Interviewer: The target is a DUF4180 domain-containing protein from Bacteroidota, possibly just one domain of it: MQIRYRNENGRSIALVEADSVIFNTVQDMLDVMVGCSWDGAEIIVIEEKHLLPEFFELKSGIAGEMLQKFSNYRLRLGIIGDFSKYDSKSLRDFIRESNRSERILFVESEEDLLRRLG

The starting antibody Fv, with heavy (HC) and light (LC) chains each numbered sequentially, is: VH: EVQLVESGGGLVQPGGSLRLSCVASGLDDDGYFFSWVRQAPGKGLEWVSAIIFRRGFIYYSDSVKGRFTISRDSSMNTLYLQMDSLRVEDTAVYFCARLDHHDGKDDSEYHFTIKYWGQGTLVTVSS VL: QSVVTQPPSVSAAPGQKVTISCSGGSFDIDNVHVSWYQQLPGTAPKLLIYDNSKRPSGIPDRFSGSKSGTSATLDITGLQTGDEADYYCGTPAPGRRSLVFGGGTKLTVL

Designer: Every structure and binding effect discussed here is computed, not measured.

Interviewer: The first step pairs HC R54Y with LC P92H. What happens?

Designer: By the model, the pair is more likely to bind, and it becomes the working design. HC Arg54, in CDR-H2, gives up a salt bridge to target Asp31, and the tyrosine makes no steady contact here. In CDR-L3, where LC Pro92 had no stable contact, histidine rests against target Trp38 and hydrogen-bonds to its backbone. Proline has no donor for such a bond, so the histidine plausibly helps, though the two changes aren't separated.

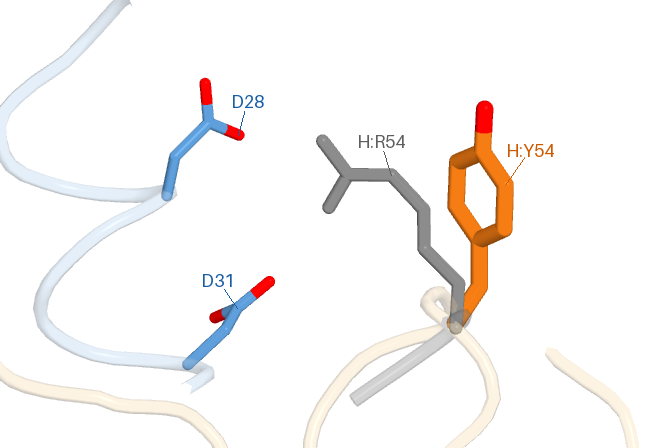
HC R54Y with target Asp28 and Asp31, showing the old side chain in gray, the new one in orange and target residues in blue. Dashes in these pictures mark polar contacts in a single prediction; a bond that most other predictions lack is treated as absent in the text.

Interviewer: What about HC F53M?

Designer: The predicted chance of binding hardly moves, so Phe53 stays. This CDR-H2 ring lies against target Asp31 and Val34, and methionine keeps only Asp31. HC Phe33 picks up target Tyr73, which may offset the loss.

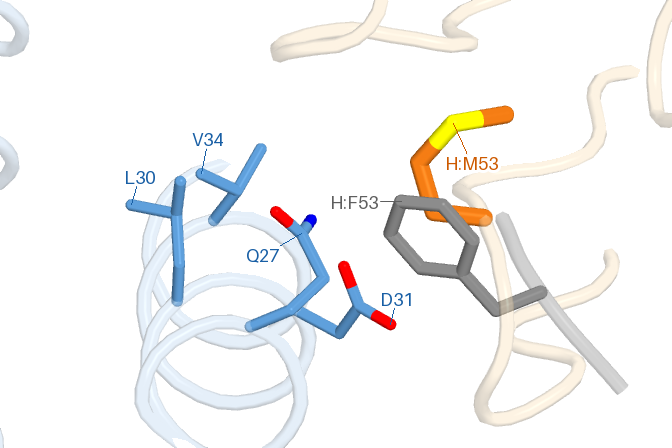
HC F53M with target Gln27, Leu30, Asp31 and Val34.

Interviewer: And HC L99I/D103V, both in CDR-H3?

Designer: The model makes this version more likely to bind, and both changes enter the working design. HC Ile99 sits against target Trp38 as leucine did, with a differently branched hydrophobic shape. HC Asp103 had no steady partner, whereas valine meets target Asn72 and Arg74. Either a better fit at the tryptophan or an uncharged side chain in the loop could be responsible.

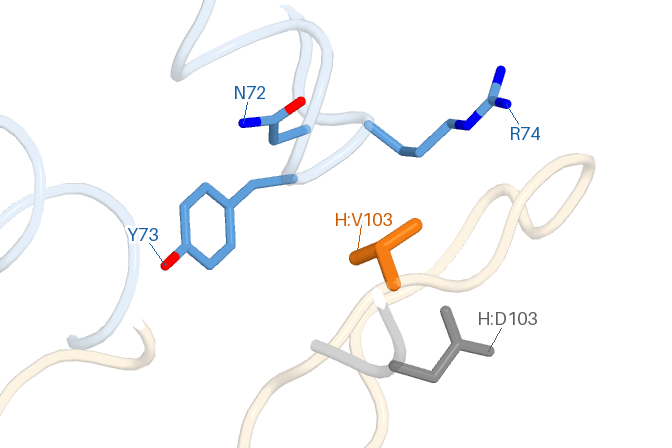
HC D103V with target Asn72, Tyr73 and Arg74, the old binder laid onto the new pose.

Interviewer: How does HC S108V fare?

Designer: It's about as likely to bind, by the model, and isn't kept. This CDR-H3 serine hydrogen-bonded to target Asn72 and Arg74 at the start, but has no steady contact in the working design. Valine only grazes Arg74. A salt bridge appears between HC Asp30 and target Lys69, with no evident benefit.

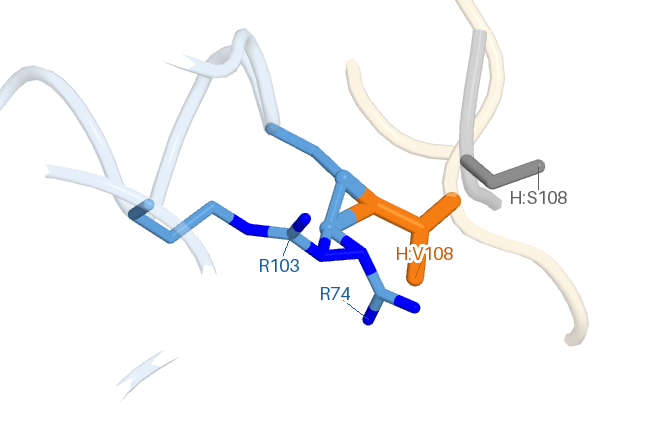
HC S108V with target Arg74 and Arg103.

Interviewer: What does HC V103L do?

Designer: It leaves the modelled likelihood of binding about level, so valine remains. The longer leucine loses valine's contacts with target Asn72 and Arg74, which suggests those contacts contribute little.

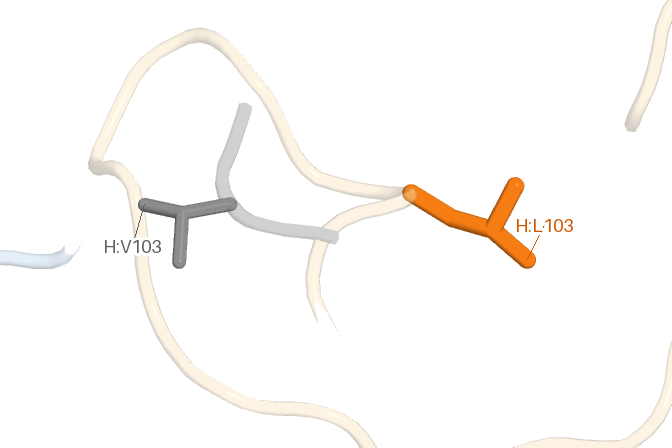
HC V103L, the old binder laid onto the new pose, with no target residue close enough to draw.

Interviewer: Next is HC Y59Q/G104S.

Designer: That combination is less likely to bind in the model, and it's dropped. HC Tyr59, in CDR-H2, lies against target Trp38. Glutamine trades that for a hydrogen bond to target Asp39, while HC Ile52 and Tyr54 lose contacts with target Asp31. Neither glycine nor serine at HC 104 has a steady partner. I suspect the missing ring, but replacing a glycine could also restrict CDR-H3.

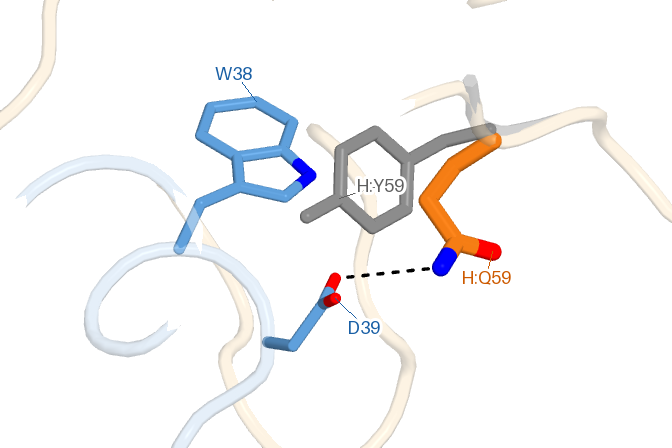
HC Y59Q with target Trp38 and Asp39, the old binder laid onto the new pose.

Interviewer: What comes of HC Y110F?

Designer: The model finds it neither more nor less likely to bind, and the tyrosine stays. In CDR-H3, Tyr110 touches target Ser37, Tyr73 and Leu75. Phenylalanine keeps those and adds target Met33 and Val34, but CDR-H2 loses backbone hydrogen bonds to target Asp31. The hydroxyl appears dispensable.

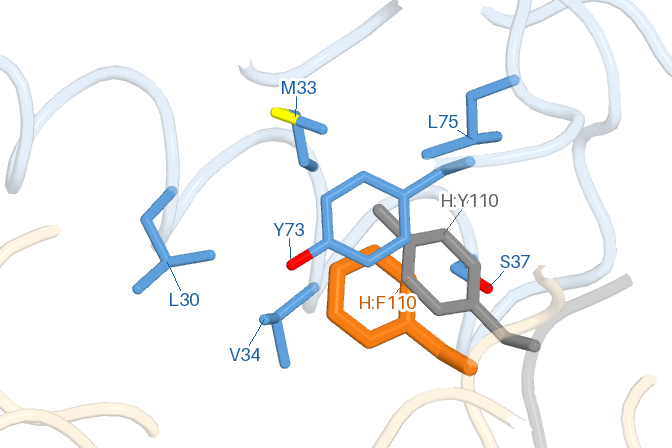
HC Y110F with target Leu30, Met33, Val34, Ser37, Tyr73 and Leu75.

Interviewer: And HC Y59L together with LC H92I?

Designer: By the model, this is far less likely to bind, so the working design stands. HC Tyr59 and LC His92 both contact target Trp38, and the histidine also bonds to its backbone. The replacements have neither rings nor side-chain donors, which may be why. The variant can't be placed reliably on the target, so I can't describe new contacts or divide the blame.

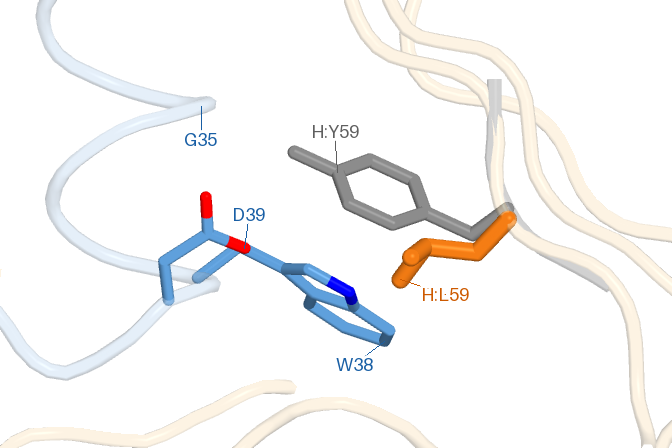
HC Y59L with target Gly35, Trp38 and Asp39, the variant laid onto the earlier design's pose.

Interviewer: What happens with HC D107G?

Designer: Its predicted prospects of binding are much the same, and it isn't adopted. The backbone of this CDR-H3 aspartate hydrogen-bonds to target Arg74, while glycine only brushes that residue. Again, a contact with Arg74 seems expendable.

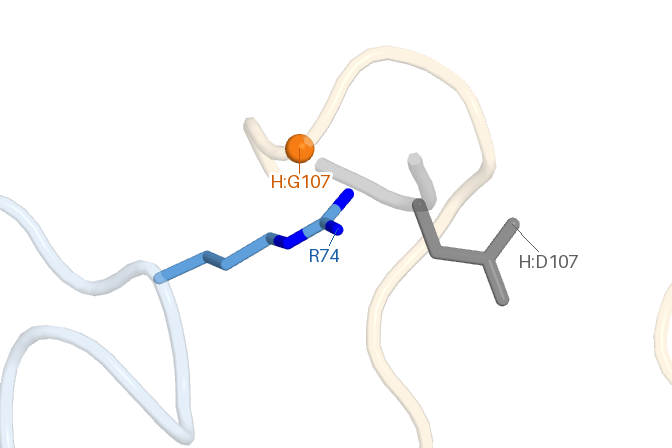
HC D107G with target Arg74.

Interviewer: How about HC Y110D?

Designer: Binding is about equally likely, by the model, and Tyr110 is retained. The short, charged aspartate only skims target Ser37, Tyr73, Arg74 and Leu75, where the ring lay against all but the arginine. With phenylalanine also neutral, this position looks tolerant despite its contacts.

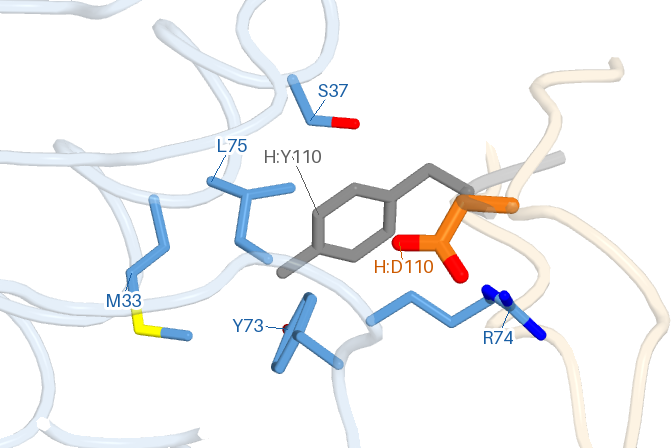
HC Y110D with target Met33, Ser37, Tyr73, Arg74 and Leu75.

Interviewer: And HC V103Y?

Designer: The model sees no real shift in the chance of binding, so we keep valine. Tyrosine contacts target Tyr73 and Arg74, in place of valine's Asn72 and Arg74. Valine, leucine and tyrosine all fare alike, so side-chain size seems to matter little here.

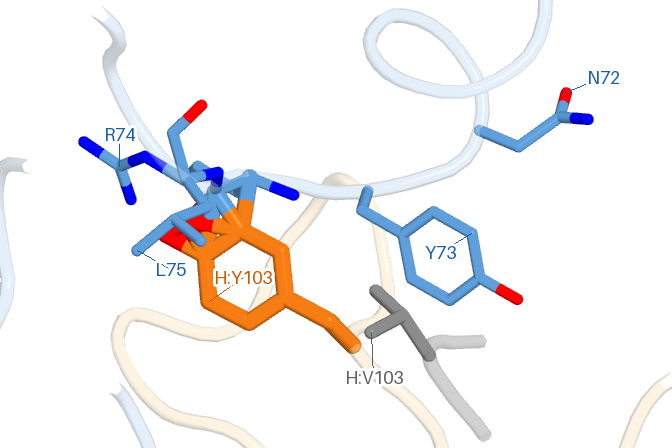
HC V103Y with target Asn72, Tyr73, Arg74 and Leu75.

Interviewer: What does HC Y54G give?

Designer: A design roughly as likely to bind, in the model's view, and it's set aside. In the working design, HC Tyr54 now lies against target Gln27 and Asp31, with a backbone hydrogen bond to Asp31. Glycine loses all that, though HC Phe57 gains target Gly35 and HC Tyr59 gains target Asp39. The ring seems unnecessary, which fits the idea that the first step's gain came from LC His92 or from removing the arginine.

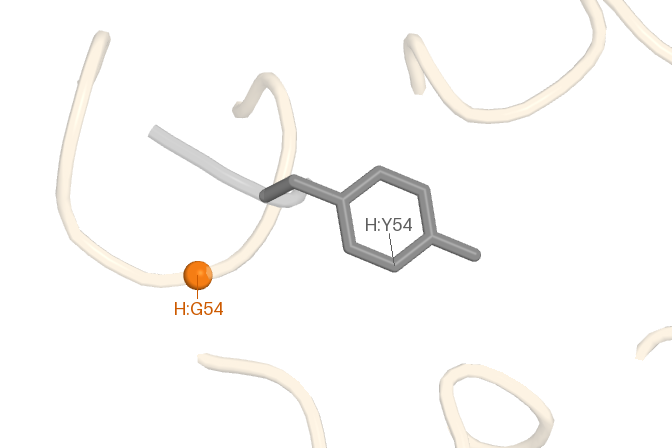
HC Y54G, the old binder laid onto the new pose, with no target residue close enough to draw.

Interviewer: Take HC I99A with LC S98G.

Designer: The modelled likelihood of binding falls sharply, and neither change survives. HC Ile99 reaches target Trp38, but alanine doesn't, and HC Phe33 also loses target Val34. At LC 98, in CDR-L3, serine and glycine both just graze Trp38. A gap beside the tryptophan is the likelier cause, though a floppier light-chain loop could contribute.

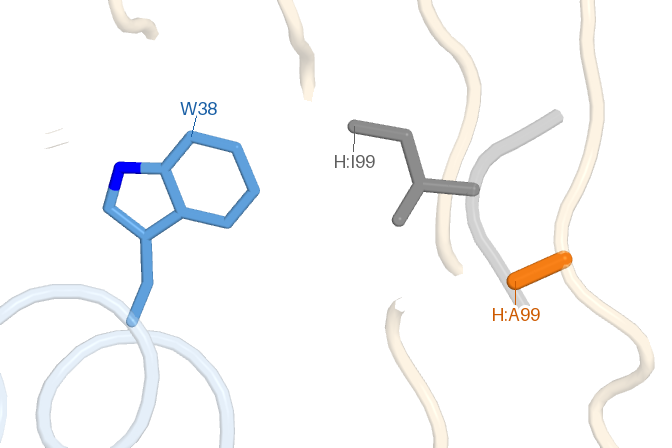
HC I99A with target Trp38.

Interviewer: What about HC Y59V/G104Q?

Designer: It is much less likely to bind, by the model, and is discarded. HC Val59 still touches target Trp38, and HC Gln104 gains a backbone hydrogen bond to target Arg74 that glycine lacked. However, HC Tyr54, Arg55 and Phe57 lose their respective links to target Asp31, Ile22 and Met1. Perhaps the small valine lets CDR-H2 settle differently, but the loss of Gly104 again clouds the reading.

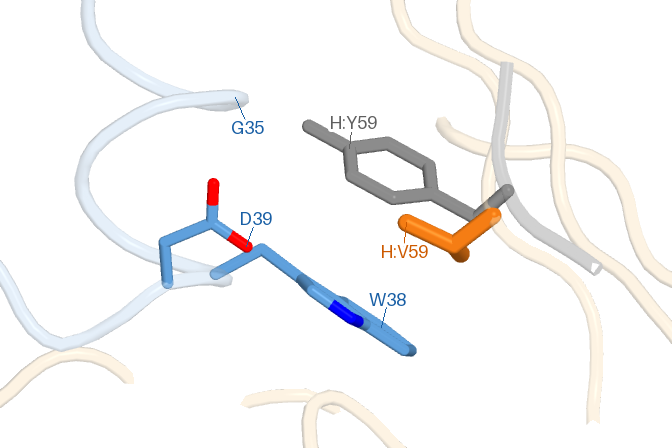
HC Y59V with target Gly35, Trp38 and Asp39.

Interviewer: And HC Y59I/F112Y?

Designer: The model rates it far less likely to bind, so it isn't carried forward. HC Ile59 keeps contact with target Trp38. In CDR-H3, Phe112 lay against target Ser37 and Trp38; tyrosine stays on the tryptophan and hydrogen-bonds to the serine. Yet the pose shifts, and CDR-H2 loses bonds to target Asp31 and Ile22. The added hydroxyl may be hard to accommodate. Still, every replacement of HC Tyr59 has fared worse, so I infer that the tyrosine matters, although it's never changed alone.

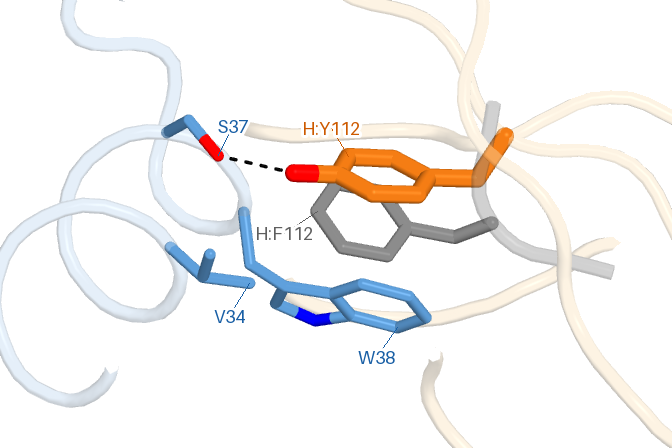
HC F112Y with target Val34, Ser37 and Trp38.

Interviewer: What happens with HC I52T?

Designer: This single change makes binding more likely, by the model, and joins the working design. In CDR-H2, isoleucine touched target Asp31 and Val34, while threonine touches only Asp31. Other contacts appear: HC Phe57 meets target Gly35, HC Tyr59 hydrogen-bonds to that glycine's backbone, and the HC Gly31 backbone bonds to target Tyr73. A smaller, more polar residue may suit the aspartate and let the loop sit closer to the helix. The Gly35 contacts also appear in unimproved variants, so they can't be the whole explanation.

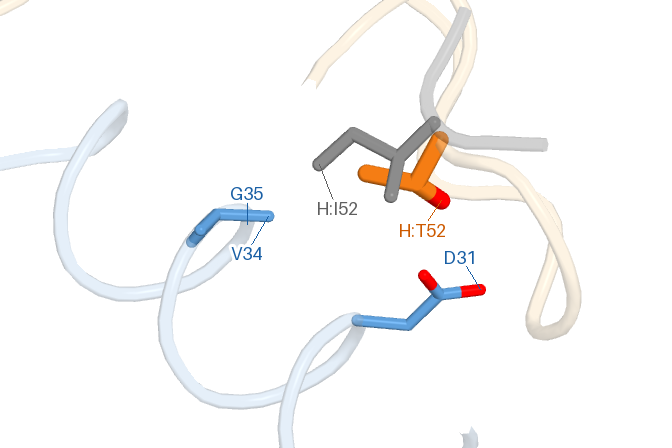
HC I52T with target Asp31, Val34 and Gly35.

Interviewer: Which design comes out best overall?

Designer: The one carrying HC I52T/R54Y/L99I/D103V and LC P92H. By the model, it is far more likely to bind than the start, and its interface is confidently predicted.

Its sequence is: VH: EVQLVESGGGLVQPGGSLRLSCVASGLDDDGYFFSWVRQAPGKGLEWVSAITFYRGFIYYSDSVKGRFTISRDSSMNTLYLQMDSLRVEDTAVYFCARIDHHVGKDDSEYHFTIKYWGQGTLVTVSS VL: QSVVTQPPSVSAAPGQKVTISCSGGSFDIDNVHVSWYQQLPGTAPKLLIYDNSKRPSGIPDRFSGSKSGTSATLDITGLQTGDEADYYCGTHAPGRRSLVFGGGTKLTVL

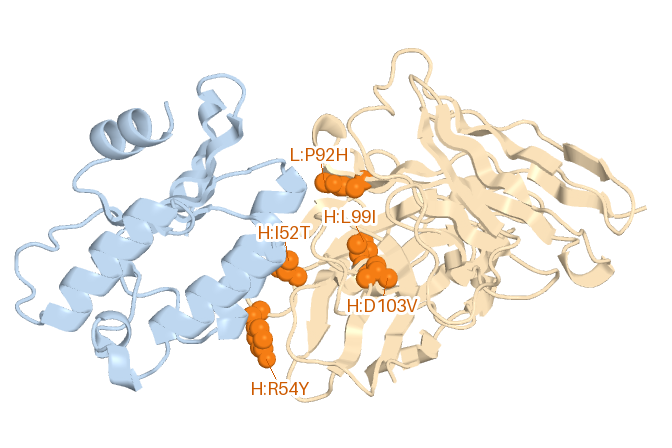
The whole final complex, with the target in pale blue, the binder in pale orange and side chains that differ from the start as orange spheres.

Interviewer: So what does this target want from a binder?

Designer: The predictions favor enclosing target Trp38 with rings and substantial hydrophobic side chains. HC Phe33, Trp47, Tyr59, Ile99 and Phe112 do that, along with LC Leu99 and LC His92, which also bonds to its backbone. Next door, target Asp39 takes a salt bridge from LC Arg97 and a hydrogen bond from HC Tyr59.

Along the same helical stretch, they favor a small, polar threonine at HC 52. Around it, the CDR-H2 backbone hydrogen-bonds to target Asp31, and HC Phe57 covers target Met1, Ile3, Val32 and Gly35.

HC 53, 54, 103, 107, 108 and 110 tolerate the changes tried, and reworking contacts near target Arg74 with single changes brings no predicted gain. The things to avoid, judging from paired changes, are replacing HC Tyr59, shrinking HC Ile99 to alanine, and possibly disturbing LC His92, HC Gly104 or HC Phe112.